# VH and VL on a bacterial transcriptional regulator: a guided question set

The target is a transcriptional regulator from Pseudomonadota, and the sequence shown may be only one of its domains. The binder is an antibody Fv, made of a VH and a VL chain. No design here was tested for binding: the structures and the effects alike come from a structure prediction model. Residues are numbered sequentially along each chain.

Target sequence: MLTRLLQRLTGERQAEAPKTAATETYKGFTIHAAPRKDDDGWRVAGRIERETDAGTQSHEFIRADAFPDQDAAVTVTLRKAQQMIDQLGPRVFDQTR

Starting design: VH: EVQLVESGPGLVKPSETLSLTCTVSRFNIRYYKWTWIRQPPGKGLEWIGGIDNLIGPYYSSWAKSRVTISVDTSKNQFSLKLSSVTAADTAVYYCARVRESYGKASLTFDLWGQGTLVTVSS VL: DIQMTQSPSSLSASVGDRVTITCQSIKSISRYYLGWYQQKPGKAPKLLIYEASKLQSGVPSRFSGSGSGTDFTLTISSLQPEDFATYYCAGAGSGGFIWTFGQGTKVEIK

Co-folded model of the target and the binder:
């Protein structure tokens, strides 16, 4: 409701950005699952964030997996992000695109 | 240094099950996709199937009825079982890593074992 | 499963020649999954090109890949003695799960 109202009030066309479909907290990190639709289906994609004294650290990721079902892509996005956190810990934010 | 090693019997009798293990060093097996590829003598490469620890196994259409691929994360190994073998299953069998970038959607077979010959003979 | 056909199946060439190998499929193949591999006798294959056109680390710049959809090409701009090998394309269907290799192209010294 608020997001649609803001779009009307500003008159701006919102970019075709990935939309967060689910959010999960994992080991002090926040995972935003935001699969992207492309020619292969729903692409596994999201963002990992952590709050620090200096502000929010953020890492966007895209994976090769794509599914015809959006819910499947969301589930895999969350689990792949957990794998990245388990593998890298805070170094996940050193993985620039 | 060698990071993927295929092991198992080099000789298998017809109708029995071919069983191979790929032992992975220097990488945690749960963080990558893995695959089995074979090459009959004098012939081309043939993809058998693969596995992702979170998604599960997937197979070529010819392999579906006879092949099982599985992962043992505690031993850092993944395996191939091919049932009801015939002479046509004689090949060099390779295990390989399917590498995936976090910022790119591409997949490659970027790391290969040295291969192991399995002969099916009576 | 997808099917991929390489052309030619073999060729003879001299050092310094430009070599072109094609890979064709009936169904469209995502460039994300299309790669080219080199194999020398008795050795495992080695990745050359990923994402249809991107050069793998450590691979000489004389190798290049191009194409999209159903038609892909590997080019060696100036053939060197170490390039005499068999070359394979590999790709996958939607989602990157089911893979297929082309039949291979053997490049021999003339």
């Amino acid at each position: 409701m608020l997001t649609r109202l803001l779009q009307r009030l500003t008159g701006e066309r919102q970019a075709e950005a990935p939309k967060t479909a689910a959010t999960e907290t994992y080991k002090g990190f926040t995972i935003h699952a935001a699969p992207r639709k492309d020619d292969d289906g729903w692409r596994v994609a999201g963002r990992i964030e952590r709050e620090t004294d200096a502000g929010t650290q953020s890492h966007e990721f895209i994976r090769a997996d794509a599914f015809p079902d959006q819910d499947a892509a969301v589930t895999v996005t969350l689990r792949k992000a957990q794998q990245m956190i388990d593998q890298l810990g805070p170094r996940v934010f050193d993985q620039t695109r | 240094e060698v990071q993927l090693v295929e092991s198992g019997p080099g000789l298998v009798k017809p109708s029995e099950t071919l069983s191979l293990t790929c032992t992975v060093s220097r990488f945690n097996i749960r963080y990558y996709k893995w695959t089995w590829i074979r090459q009959p003598p004098g012939k081309g490469l043939e993809w058998i199937g693969g596995i992702d620890n979170l998604i599960g196994p997937y197979y070529s259409s010819w392999a579906k009825s006879r092949v099982t691929i599985s992962v043992d994360t505690s031993k850092n190994q993944f395996s191939l079982k091919l049932s009801s073998v015939t002479a046509a299953d004689t090949a060099v069998y390779y295990c390989a890593r399917v590498r995936e970038s976090y910022g790119k959607a591409s997949l490659t077979f970027d790391l290969w074992g040295q291969g192991t010959l399995v002969t099916v003979s009576s | 499963d997808i099917q991929m056909t390489q052309s030619p199946s073999s060729l003879s060439a001299s050092v310094g020649d430009r070599v072109t190998i094609t890979c064709q499929s009936i169904k469209s193949i995502s460039r994300y999954y299309l790669g080219w591999y080199q194999q020398k006798p008795g050795k495992a294959p080695k990745l050359l090109i990923y994402e249809a056109s991107k050069l793998q680390s450590g691979v000489p710049s004389r190798f290049s890949g191009s194409g999209s959809g159903t038609d892909f090409t590997l080019t060696i701009s100036s053939l060197q003695p170490e390039d005499f090998a068999t070359y394979y394309c590999a790709g996958a269907g939607s989602g990157g799960f089911i893979w297929t290799f082309g039949q291979g192209t053997k490049v021999e010294i003339k």

In the modelled complex, the starting design sits against a target strand (H59 to I62), the loop after it (R63 to F67) and a helix running from V76 to L88. VH does most of the work. In CDR-H1, Y31 packs on Q83, D86 and Q87, and K33 forms a salt bridge with D65. In CDR-H2, D52 pairs with K80, L54 packs on R79, K80 and Q83, and I55 packs on D65, F67 and V76. In CDR-H3, E100 forms a salt bridge with R63, and Y102 reaches I62, R63, M84, Q87 and L88. VL adds Y33, which hydrogen-bonds to R43 and the backbone of A64, and F97, which packs on F67. This design is the first baseline.

## 1. VH E100Y

What does E100Y, which puts a neutral aromatic in place of an acid in CDR-H3, do to the design?

Result: E100Y is predicted to impair binding severely, and the baseline stays as it is. E100 forms a salt bridge with the target's R63, packs on R63 and A64, and hydrogen-bonds to the backbone of A64. The model finds no reliable placement for Y100. A likely reason is charge: tyrosine cannot replace the acid's salt bridge to R63.

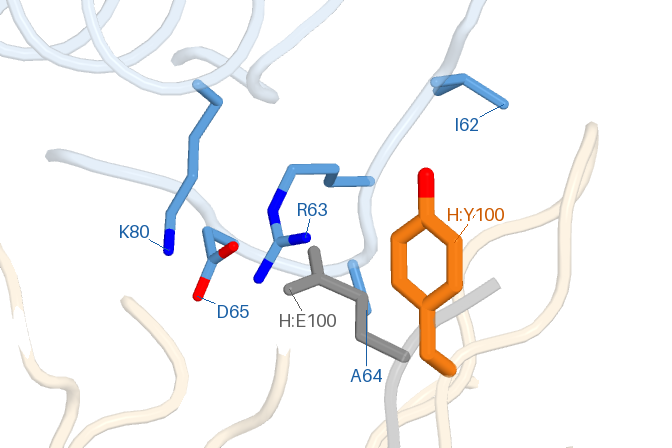
Close-up of VH E100Y, with the old side chain in gray, the new one in orange and the target's I62, R63, A64, D65 and K80 in blue. In every panel, a dashed line is a polar contact in that particular model; the text goes by what most predictions agree on, which may be fewer bonds.

## 2. VH L54G

How does the design respond to L54G, which removes a whole side chain from CDR-H2?

Result: The modelled interaction gets much weaker with L54G, so L54 remains in the baseline. L54 packs on R79, K80 and Q83 of the target helix, whereas G54 has no dependable pose. Glycine has no side chain to fill that space, which probably accounts for much of the loss.

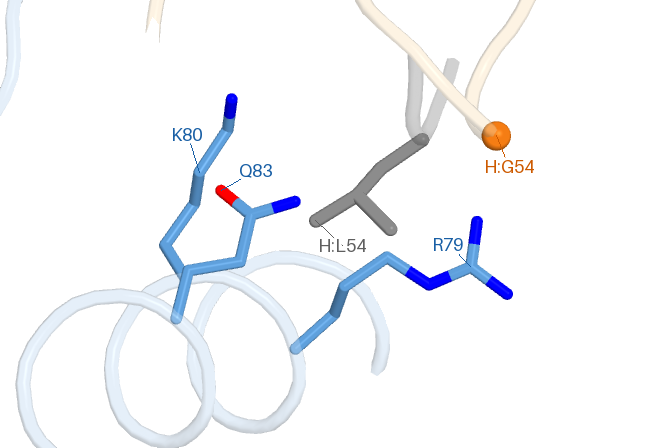
Close-up of VH L54G beside the target's R79, K80 and Q83.

## 3. VH K104R

What follows from K104R, an exchange of one basic residue for another in CDR-H3?

Result: K104R leaves the predicted binding about where it was, and the baseline keeps K104. The lysine makes only marginal contact with the target's I62; the arginine touches I62 and R63 just as lightly. With the positive charge kept and so little contact at stake, a small effect is unsurprising.

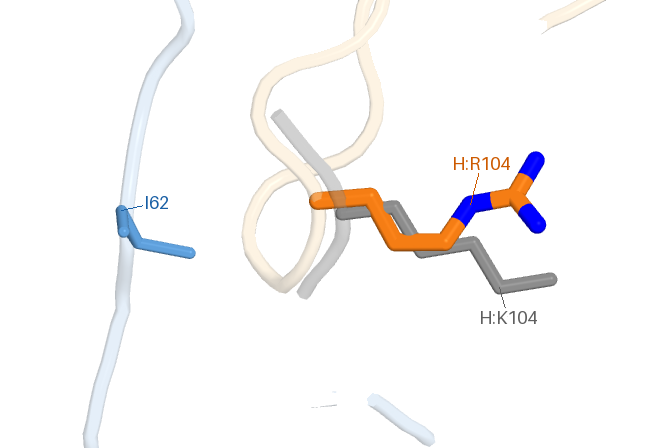
Close-up of VH K104R, the old binder laid onto the new pose, with the target's I62.

## 4. VH R30S

What changes with R30S, which swaps a long, charged side chain for a small polar one in CDR-H1?

Result: R30S is predicted to improve binding, and S30 enters the baseline. The listed contact is the same before and after: the backbone of residue 30 hydrogen-bonds to the target's Q83. The arginine side chain makes no listed contact of its own, so its loss costs nothing visible, but the contacts do not explain the gain.

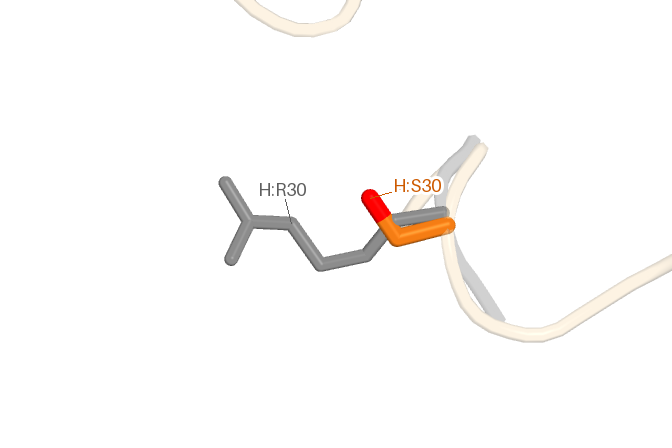
Close-up of VH R30S, the old binder laid onto the new pose, with no target residue close enough to be drawn.

## 5. VH L107W

Does L107W, which enlarges a hydrophobic side chain in CDR-H3, help or hurt?

Result: With L107W the modelled interaction gets weaker, and the baseline keeps L107. Both leucine and tryptophan pack on the target's A64. The difference lies nearby, where E100 of VH loses its packing on R63 and its hydrogen bond to the backbone of A64. The bulkier ring may be crowding that neighbour.

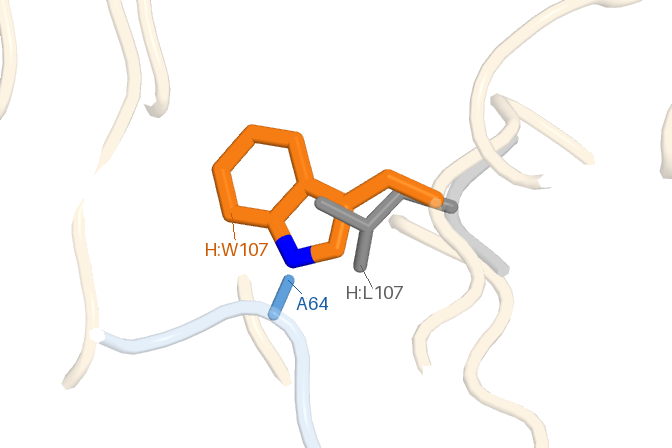
Close-up of VH L107W beside the target's A64.

## 6. VH Y32S

What is the effect of Y32S, which trades an aromatic for a small polar residue in CDR-H1?

Result: Predicted binding barely moves with Y32S, and Y32 stays. Y32 hydrogen-bonds to the target's Q87, while S32 has no steady target contact. Elsewhere, VH E100 gains a salt bridge with K80 but loses its hydrogen bond to the backbone of A64. The new salt bridge may offset what is lost.

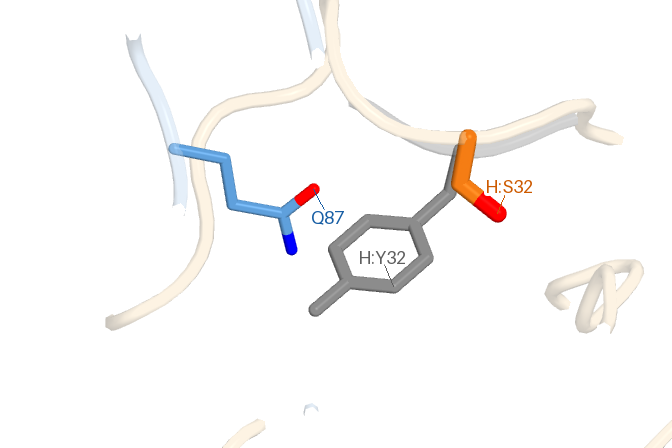
Close-up of VH Y32S beside the target's Q87.

## 7. VL Y32L and F97W

Two VL mutations come together: Y32L in CDR-L1 and F97W in CDR-L3. Where do they leave the design?

Result: The pair makes no clear difference to the modelled interaction, so neither mutation is kept. Residue 32 has no steady target contact in either form. F97 packs on D65; W97 packs on D65 and F67 and hydrogen-bonds to the backbone of A66. Why these added contacts bring no predicted gain is not apparent.

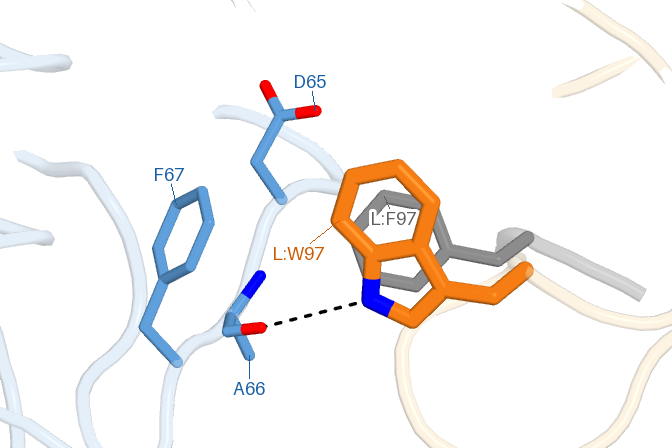
Close-up of VL F97W beside the target's D65, A66 and F67.

## 8. VH Y31F and L54S

How does the design fare with Y31F in CDR-H1 and L54S in CDR-H2, made together?

Result: Y31F and L54S together are expected to bind about as well as the baseline, which is unchanged. F31 still packs on Q83 and Q87 but no longer on D86. S54 gives up the packing on K80 and Q83, keeps R79, and adds a hydrogen bond to Q83 and a backbone one to R79. Unlike glycine, serine has a polar side chain that can still engage the helix, which may be why this change is tolerated.

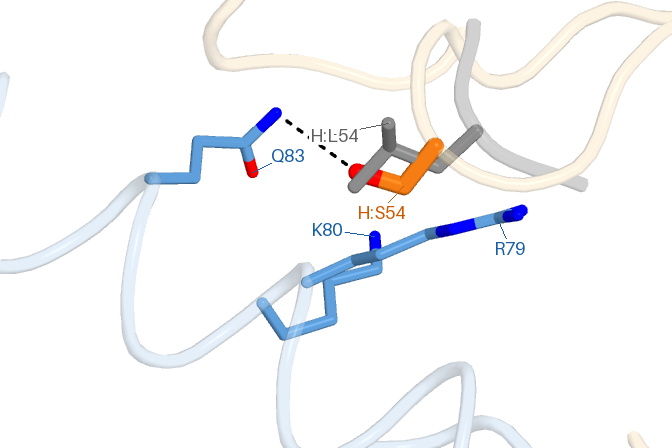
Close-up of VH L54S beside the target's R79, K80 and Q83.

## 9. VH G103D and F109I

G103D and F109I both fall in CDR-H3. What do they do as a pair?

Result: The modelled interaction gets stronger, and D103 and I109 both join the baseline. Neither explains this directly: residue 103 only grazes the target before and after, and residue 109 has no steady contact. Nearby, VH E100 gains a salt bridge with K80, and the backbone of S101 hydrogen-bonds to R63. The pair may help by resettling the loop, but the credit cannot be divided.

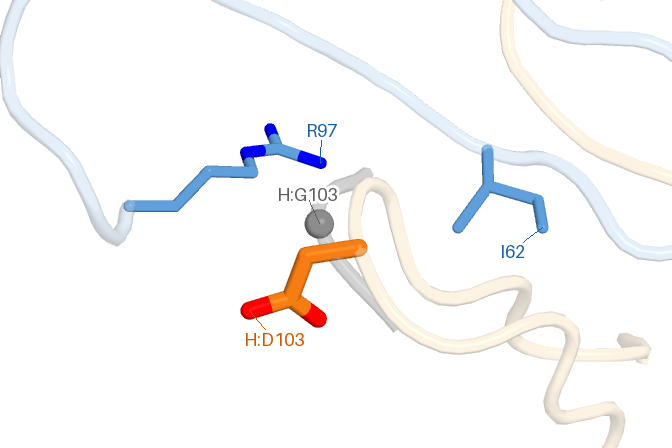
Close-up of VH G103D beside the target's I62 and R97.

## 10. VH A105D

What does A105D, which introduces an acid into CDR-H3, bring?

Result: A105D is predicted to impair binding, so A105 stays. The alanine lightly touches R43, I62, R63 and A64, and D105 packs on R63 and A64. Meanwhile VH E100 loses its hydrogen bond to the backbone of A64, and VL Y33 exchanges its hydrogen bond to R43 for packing on A64. An acid near arginines sounds favorable, but no salt bridge appears, and the polar contacts lost nearby probably outweigh the new packing.

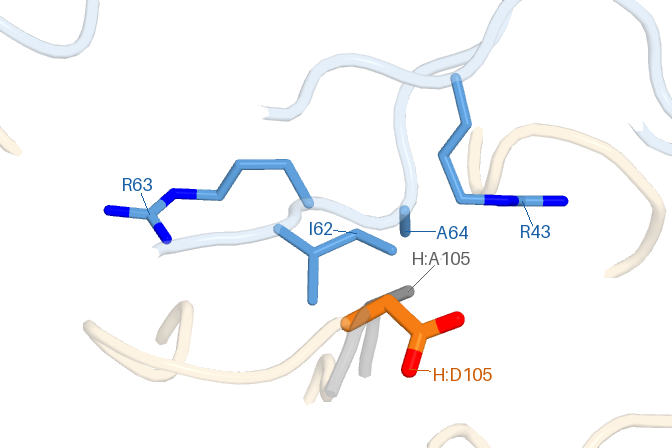
Close-up of VH A105D beside the target's R43, I62, R63 and A64.

## 11. VH L107P and VL Y33F

What happens when L107P in CDR-H3 is combined with Y33F in CDR-L1?

Result: Predicted binding gets weaker, and both residues revert. P107 still packs on A64. VL Y33 hydrogen-bonds to R43 and the backbone of A64, but F33, lacking the hydroxyl, only packs on A64. VH also loses the E100 salt bridge with K80 and the S101 backbone hydrogen bond to R63. The missing hydroxyl is a plausible contributor, though the pair does not show which mutation matters more.

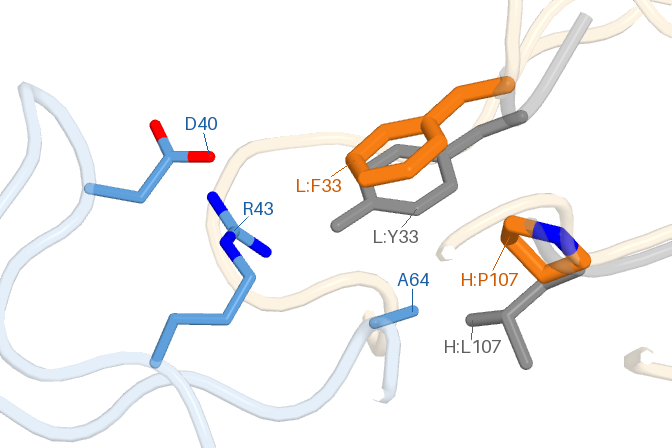
Close-up of VL Y33F and VH L107P beside the target's D40, R43 and A64.

## 12. VH I55A and Y102D

I55A trims CDR-H2 while Y102D puts an acid in CDR-H3. How does the design respond?

Result: This pair is predicted to impair binding, and the baseline keeps I55 and Y102. I55 packs on D65, F67 and V76; A55 only brushes D65 and F67. D102 gains a salt bridge with R63 and contacts with H59 and F61, but gives up the tyrosine's packing on M84 and L88 and its hydrogen bond to Q87. Lost hydrophobic contact at both sites is the likely cost, in shares that remain unknown.

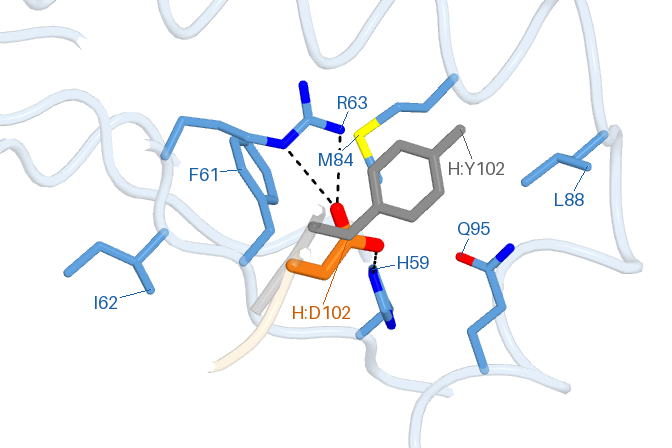
Close-up of VH Y102D beside the target's H59, F61, I62, R63, M84, L88 and Q95.

## 13. VH Y31F and VL F97P

What is the combined effect of Y31F in CDR-H1 and F97P in CDR-L3?

Result: The modelled interaction stays about the same, and the baseline is not altered. F31 packs on Q83, D86 and Q87, just as Y31 does. F97 packs on D65 and F67, while P97 makes only slight contact with D65. VL Y33 loses its hydrogen bond to R43, but the backbone of VL S94 gains one to R43, and VH Y58 gains one to D65. These gains may balance the losses.

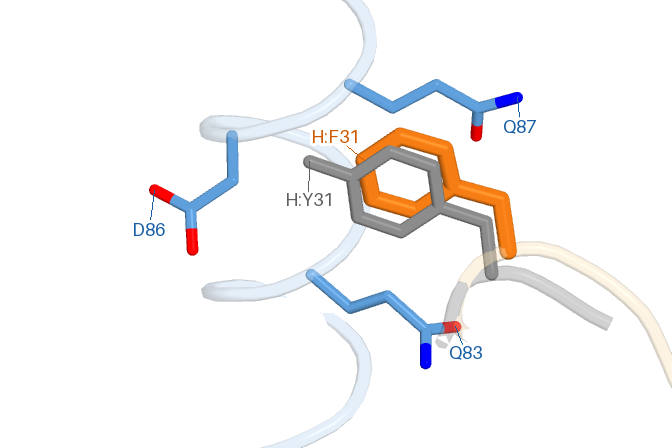
Close-up of VH Y31F beside the target's Q83, D86 and Q87.

## 14. VH A105P and VL S94A

Where does the design go with A105P in CDR-H3 and S94A in CDR-L3?

Result: The two mutations together are predicted to improve binding, and P105 and A94 enter the baseline. P105 packs on R43, where A105 has only light contacts. A94 keeps the packing on D40 but loses the serine's hydrogen bond to it. The backbone of VH L54 gains a hydrogen bond to R79, while E100 loses its bond to the backbone of A64. Proline's larger surface on R43 may help, but the contributions are not separated.

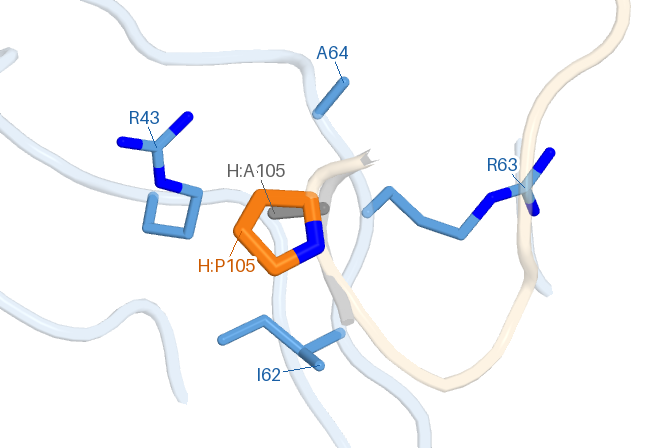
Close-up of VH A105P beside the target's R43, I62, R63 and A64.

## 15. VH Y31F

What does Y31F do by itself in CDR-H1?

Result: Y31F alone has almost no effect on predicted binding, and Y31 stays. Y31 packs on Q83 and Q87; F31 packs on these and D86. The aromatic ring is common to both, so the hydroxyl seems to matter little here.

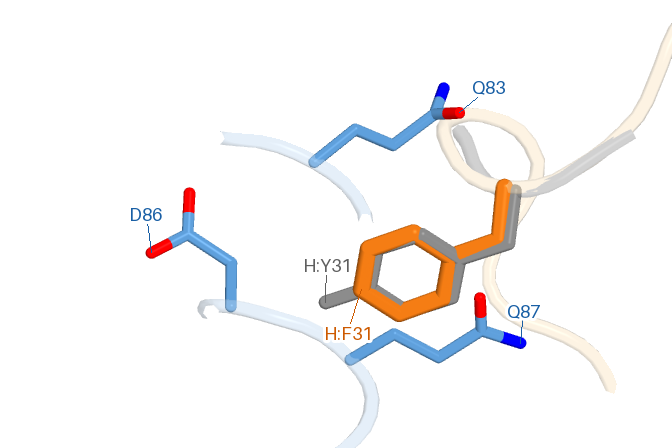
Close-up of VH Y31F beside the target's Q83, D86 and Q87.

## The final design

The best design overall is the baseline after A105P and S94A. It carries R30S, G103D, A105P and F109I in VH and S94A in VL, and its modelled interaction is far stronger than that of the starting design.

Final design: VH: EVQLVESGPGLVKPSETLSLTCTVSRFNISYYKWTWIRQPPGKGLEWIGGIDNLIGPYYSSWAKSRVTISVDTSKNQFSLKLSSVTAADTAVYYCARVRESYDKPSLTIDLWGQGTLVTVSS VL: DIQMTQSPSSLSASVGDRVTITCQSIKSISRYYLGWYQQKPGKAPKLLIYEASKLQSGVPSRFSGSGSGTDFTLTISSLQPEDFATYYCAGAGAGGFIWTFGQGTKVEIK

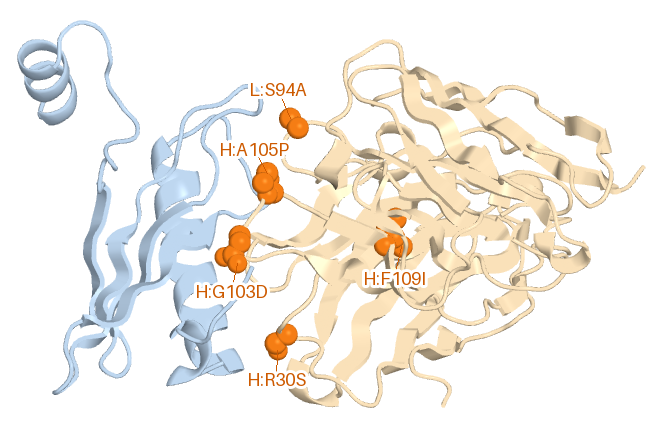
The whole final complex, with the target in pale blue, the binder in pale orange and the side chains that differ from the start as orange spheres.

## What this target wants from a binder

The predictions favor a VH-led interface. Facing R63 and K80, they favor an acid at VH 100; tyrosine there is heavily penalized. Against the helix at R79 and Q83, VH 54 needs a side chain: leucine serves well, serine is tolerated alongside Y31F, and glycine is not. At VH 31 an aromatic ring suffices.

VH 107 favors leucine over tryptophan, while proline there is judged only alongside VL Y33F. The paired results also lean towards keeping hydrophobic bulk at VH 55, tyrosine at VH 102 and the hydroxyl of VL Y33, without proving any of them singly. At VH 105 aspartate is disfavored, and proline looks promising but is tested only with S94A. VH 30 favors serine over arginine for reasons the contacts do not show. VH 32, VH 104 and VL 97 appear forgiving. The salt bridges of VH K33 with D65 and VH D52 with K80 persist in the final design, though neither residue is varied.

What to avoid, on these predictions, is removing the acid at VH 100, emptying VH 54, or adding bulk at VH 107.